Student: The target is a PIN family toxin component of a toxin-antitoxin system from Bdellovibrionales.

Target sequence: MIRAVVDTNITVSALLFGGLPLKVVQAALSKKFIWVTSPFLIEEAERVMSSDKFGLTAHEMKTLTSPIFSIAEIVIPTQTINAIPRCPADNRVLECAVEGKCTYIVSGDRRDLLVLKKFQNVDIITARQFMDRI

Starting minibinder: EDEFEEEIEEAIEQAEELIEEEDDESYREVLMEIAKEIKTIAGRKGKKALPRIKYLLKLLKILQGSDDEKVKEWVKMVAKFLKRRLKKLEEEED

Predicted starting complex, target first:
Amino acid sequence: MIRAVVDTNITVSALLFGGLPLKVVQAALSKKFIWVTSPFLIEEAERVMSSDKFGLTAHEMKTLTSPIFSIAEIVIPTQTINAIPRCPADNRVLECAVEGKCTYIVSGDRRDLLVLKKFQNVDIITARQFMDRI
Amino acid sequence: EDEFEEEIEEAIEQAEELIEEEDDESYREVLMEIAKEIKTIAGRKGKKALPRIKYLLKLLKILQGSDDEKVKEWVKMVAKFLKRRLKKLEEEED
């Protein structure tokens, strides 16, 4: 079964705004692939969604996130990766994907993640490319 | 208005059945939240209902990922009447 890490921006976009990012979340909830994540990525998504600009209470934020995080496979990375020194958060995505033995990283980050195209055995692709392959 | 309130009451009754059958605690919590929040829309006038409807539509979209066809059909029905109400209220804004 396909194993993938989804970057935080896609997760937040899915849960707050919908669209193609939401189709990635729905595919994981329908068990079409294994959503791999880490404590760092969970905390990052929750921190972003807790921003005052979105107007969610803590309860509402947790209600929106708990379905995907309850079925996600949580890994604890043991390697330190510094392939993207200007953006430490993107290194945490790489670490999670390597630890989780993922096939894909699903990202909208053209500057730092997508430009790599591949990291070790992990392909870095858009949500559109990912939905075409699953 | 009486039609919308009847749709709400029917949706809540059906949600209670789905909640009893749902094995996934996170989906059960989402169903319970929808049943609770949809009641707060009953009787609300004008634009005060908009944020609650938008929140409910987000929750309904999450449930579209369910493997349970009964849940999927319920989601379609509830989303349909909530979207009708949302559009009507947004037109009143002008």

Tutor: Every structure and outcome here is a computed prediction, not a laboratory measurement.

Student: How does the binder edit L57I change affinity for the target?

Tutor: Predicted affinity stays about the same. Neither side chain makes a lasting target contact from this spot in helix 3, and the parent sequence keeps leucine.

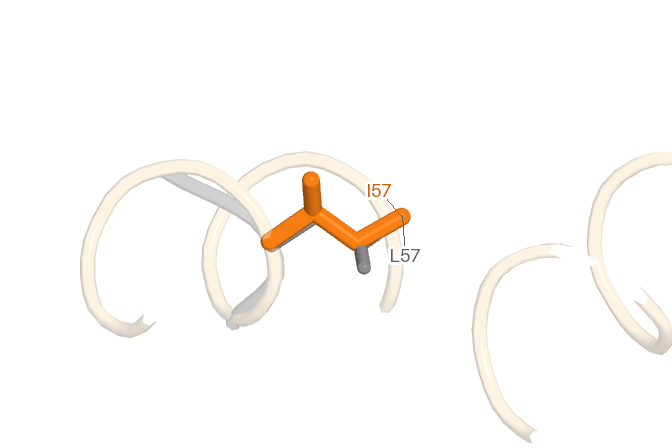
L57I, with the old side chain gray and the new one orange; target residues, blue in other close-ups, are too distant to draw. Only one of the repeated predictions is pictured each time, with dashes for its possible hydrogen bonds; some don't hold up in repeat predictions, and the text doesn't count them.

Student: How would P51R, also in helix 3, change engagement?

Tutor: It strengthens predicted engagement. Proline has no stable partner, whereas arginine hydrogen-bonds to the target's G55 backbone and forms a salt bridge with its E60. These gains seem to outweigh losing binder R52's bridge to E60 and binder Q64's hydrogen bond to target Q26. R51 joins the parent sequence.

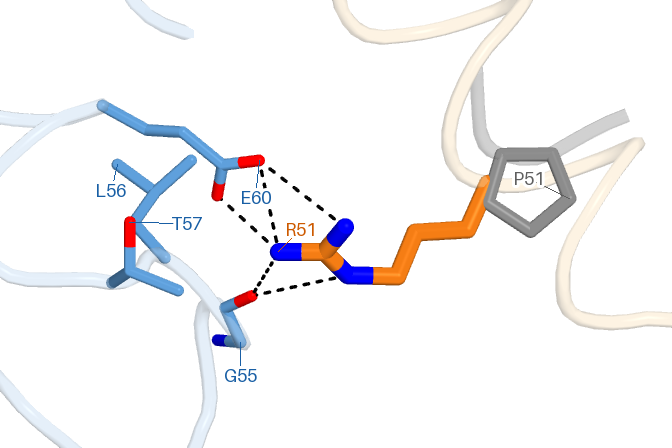
P51R beside target G55, L56, T57 and E60.

Student: I'm considering ordering the R51V variant. Does it bind better or worse than the parent sequence?

Tutor: Worse; predicted binding drops. Short, nonpolar valine cannot reproduce arginine's bonds to target G55 and E60, so R51 stays.

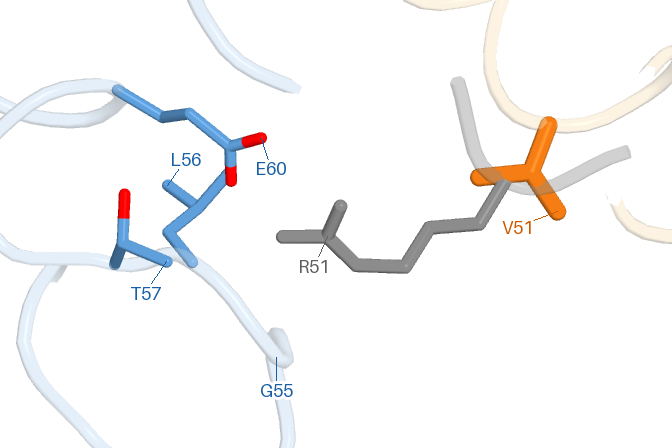
R51V beside target G55, L56, T57 and E60.

Student: Would K61R disrupt binding?

Tutor: No, it enhances modelled binding and is carried forward. This helix 3 residue still rests against target L22 and keeps a backbone hydrogen bond with target Q26. Arginine's broad, donor-rich tip adds a hydrogen bond to the target's L16 backbone, which probably explains the gain.

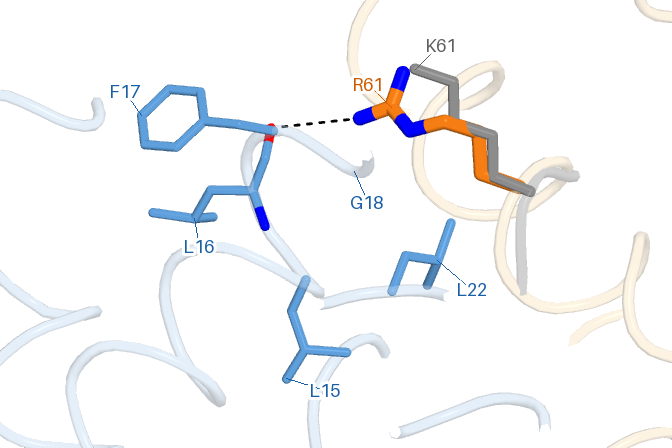
K61R among target L15, L16, F17, G18 and L22.

Student: What does K58L do to affinity?

Tutor: It lowers predicted affinity sharply, so K58 stays. Both side chains reach from helix 3 to target L16 and L64, so the contacts don't explain the loss.

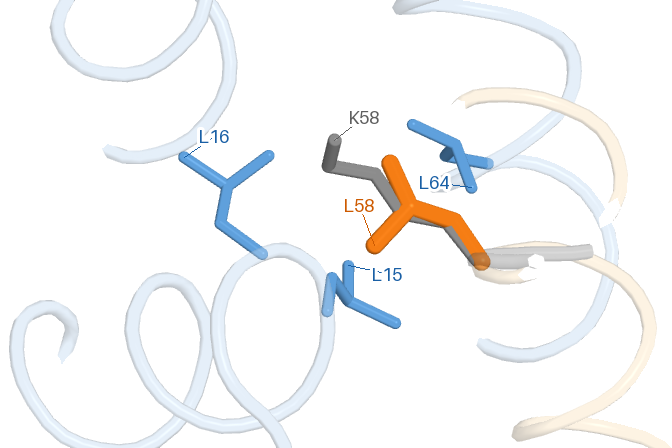
K58L near target L15, L16 and L64.

Student: How would Y55L affect engagement?

Tutor: It weakens computed engagement, and tyrosine stays. Leucine still meets target E60 and L64 from helix 3, but may cover them less fully than an aromatic ring. Contacts also rearrange around binder helix 2, leaving the cause uncertain.

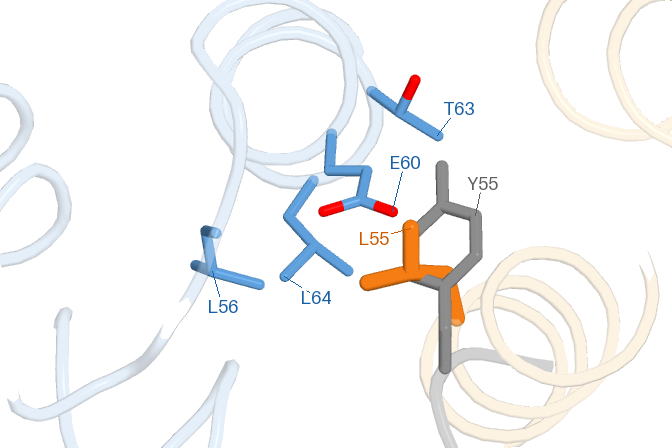
Y55L against target L56, E60, T63 and L64.

Student: Would a G65Y variant bind better or worse?

Tutor: Far worse in the prediction, so glycine stays. A backbone hydrogen bond from helix 3 to target S30 gives way to tyrosine lying against target Q26. The bulky ring may prevent the close approach that glycine allows.

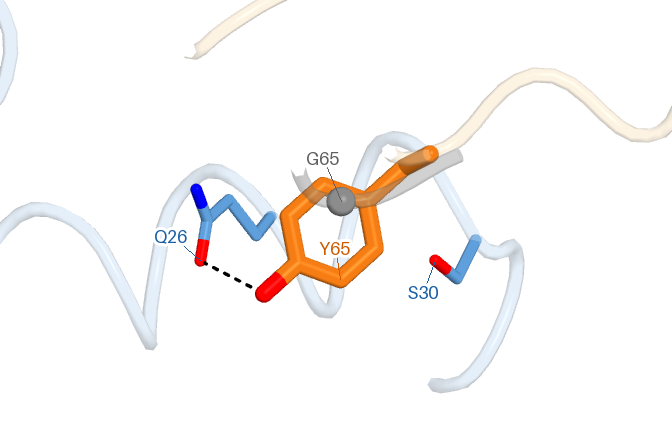
G65Y beside target Q26 and S30.

Student: Would R61L disrupt binding?

Tutor: Yes, predicted binding is severely disrupted, and R61 stays. Leucine's side chain cannot hydrogen-bond to the target's L16 backbone. That is only a possible cause, because this variant cannot be placed reliably on the target.

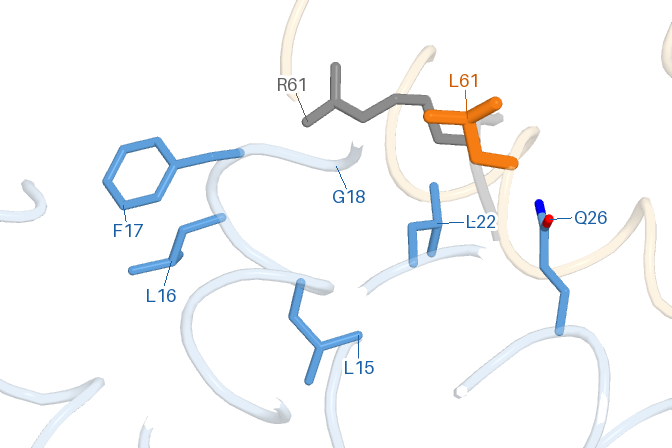
R61L with target L15, L16, F17, G18, L22 and Q26.

Student: How does E33R, in helix 2, change affinity?

Tutor: Expected affinity falls steeply. Glutamate hydrogen-bonds to target H59 and lies against it and T63. Arginine instead meets target S66, P67 and S70, and the binder shifts. Despite new bonds to target S30 and K31, binder R61 loses its bond to target L16. The longer, oppositely charged side chain seems to favor a poorer placement, and E33 stays.

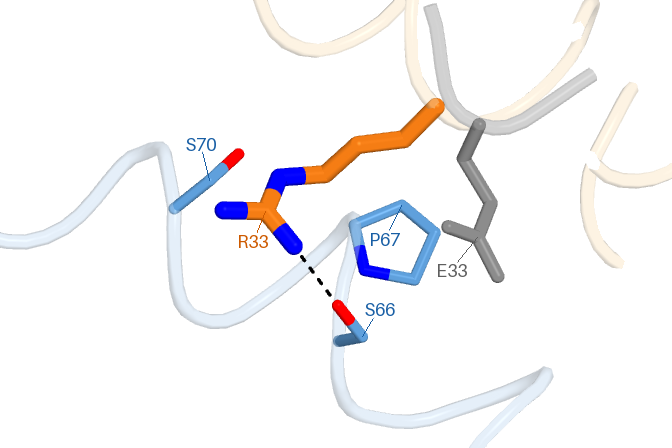
E33R with target S66, P67 and S70, the old binder overlaid on the new pose.

Student: What would Y27W do to engagement?

Tutor: It strengthens predicted engagement and enters the parent sequence. Tyrosine in helix 2 touches only target L29, while tryptophan also covers target Q26 and hydrogen-bonds to target S30. Its larger ring, bearing an NH donor, plausibly suits this partly polar patch.

Nearby, binder D24 and S26 gain bonds to target K31, and binder V30 meets target L29. Binder S26 leaves target P67 and S70, and binder E33 loses its hydrogen bond to target H59.

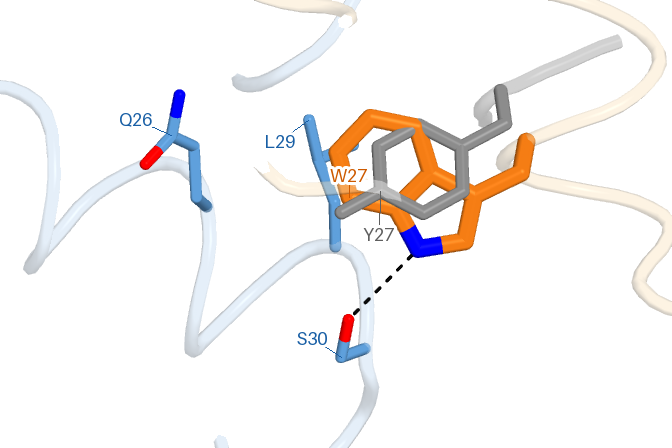
Y27W with target Q26, L29 and S30, the old binder overlaid on the new pose.

Student: If I order Q64N, should I expect better or worse binding?

Tutor: Neither; predicted binding is about the same. Both amides only graze target Q26 from helix 3, so their length seems to matter little. Q64 stays.

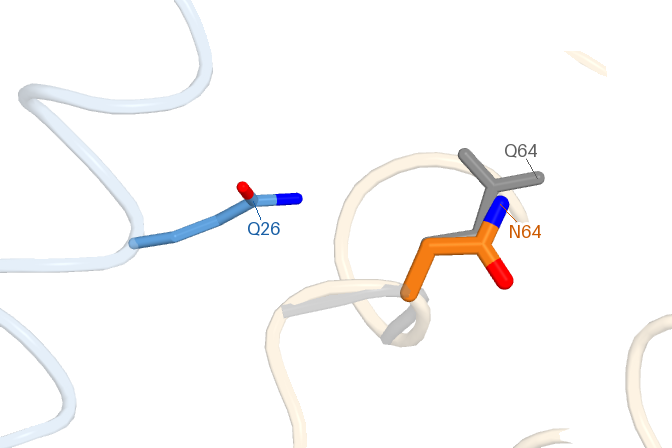
Q64N near target Q26.

Student: Would K72R disturb binding?

Tutor: No, modelled binding looks undisturbed. Neither residue holds a target contact from this helix 4 position, and the parent sequence keeps lysine.

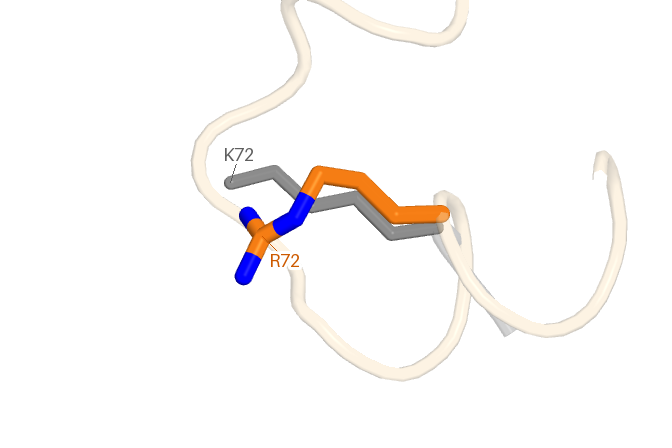
K72R, with no target residue near enough to draw.

Student: How does L59V affect affinity?

Tutor: It lowers predicted affinity. Leucine in helix 3 spans target T63 and L64, whereas valine reaches only L64, and binder E33 also loses touch with T63. The shorter side chain probably loosens the packing, so L59 stays.

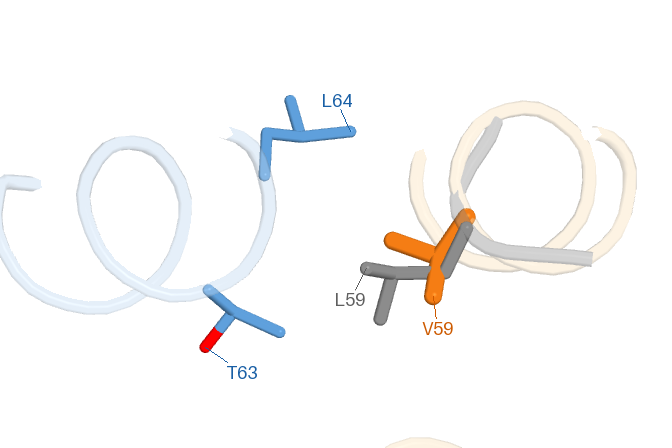
L59V against target T63 and L64.

Student: How would G65Q change engagement?

Tutor: It greatly weakens computed engagement, so G65 stays. Glycine now just brushes target Q26 and S30, and the glutamine variant has no dependable placement. Together with G65Y, this suggests there is little room for a large side chain.

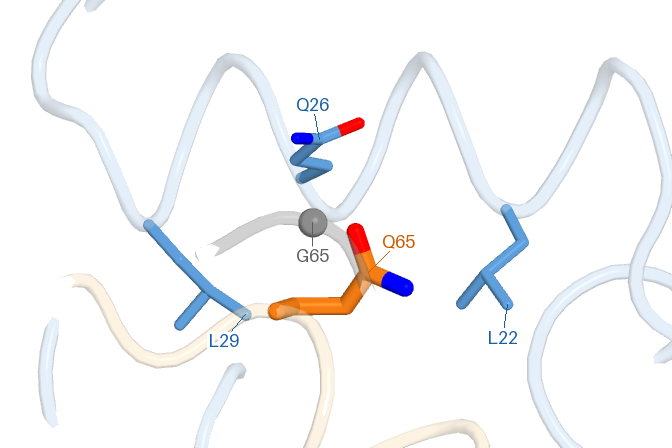
G65Q with target L22, Q26 and L29.

Student: Is E37A a better or worse variant to order?

Tutor: Far worse; predicted binding drops heavily. From helix 2, glutamate hydrogen-bonds to target H59 and leans on target T63, while alanine holds neither. The bonds to target K31 also disappear, and new helix 3 contacts apparently don't compensate. E37 stays.

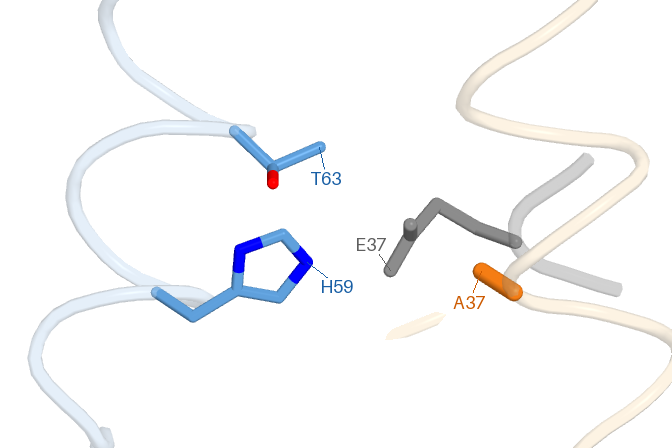
E37A near target H59 and T63.

Student: Would E37Y disrupt binding?

Tutor: Yes, predicted binding suffers badly, so E37 stays. Tyrosine trades target H59 and T63 for packing and a hydrogen bond with target E60. Binder R51 loses its bond to target G55, though binder K58 and R61 gain bonds to the target's backbone. Since alanine fares poorly too, glutamate's reach and charge probably suit this site.

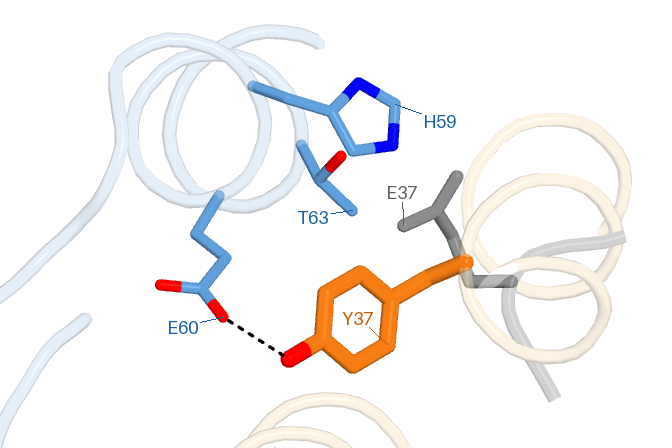
E37Y near target H59, E60 and T63.

Student: Which design comes out best overall?

Tutor: The one carrying P51R, K61R and Y27W. It is predicted to bind far better than the start, with a confidently modelled interface.

Final sequence: EDEFEEEIEEAIEQAEELIEEEDDESWREVLMEIAKEIKTIAGRKGKKALRRIKYLLKLLRILQGSDDEKVKEWVKMVAKFLKRRLKKLEEEED

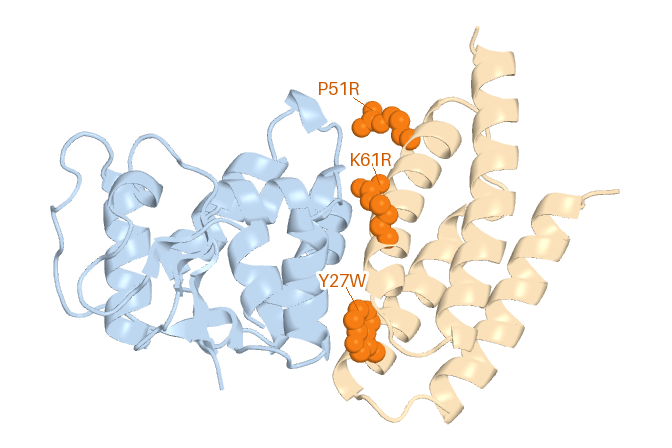
The final complex, with the target pale blue, the binder pale orange and the side chains from Y27W, P51R and K61R as orange spheres.

Student: What does this target want from a binder?

Tutor: The predictions favor two helices that combine nonpolar packing with polar anchors. On binder helix 3, they favor arginines at 51 and 61, donating hydrogen bonds to the target's backbone at G55 and L16. Between them, aromatic Y55 and the longer aliphatic L59 cover target T63 and L64, and lysine at 58 lies on target L16. Binder R52 pairs with target E60 again in the final design, and binder I62 makes a backbone bond with target Q26, though neither position is varied.

On helix 2, they favor tryptophan at 27 against target Q26, L29 and S30, and glutamates at 33 and 37 by target H59 and T63. Binder D24 and S26 add polar links to target K31.

They favor keeping glycine at binder position 65 and avoiding large side chains there. They also disfavor valine at 51 or 59, leucine at 55, 58 or 61, arginine at 33, and alanine or tyrosine at 37. Conservative edits at 57, 64 and 72 make little predicted difference.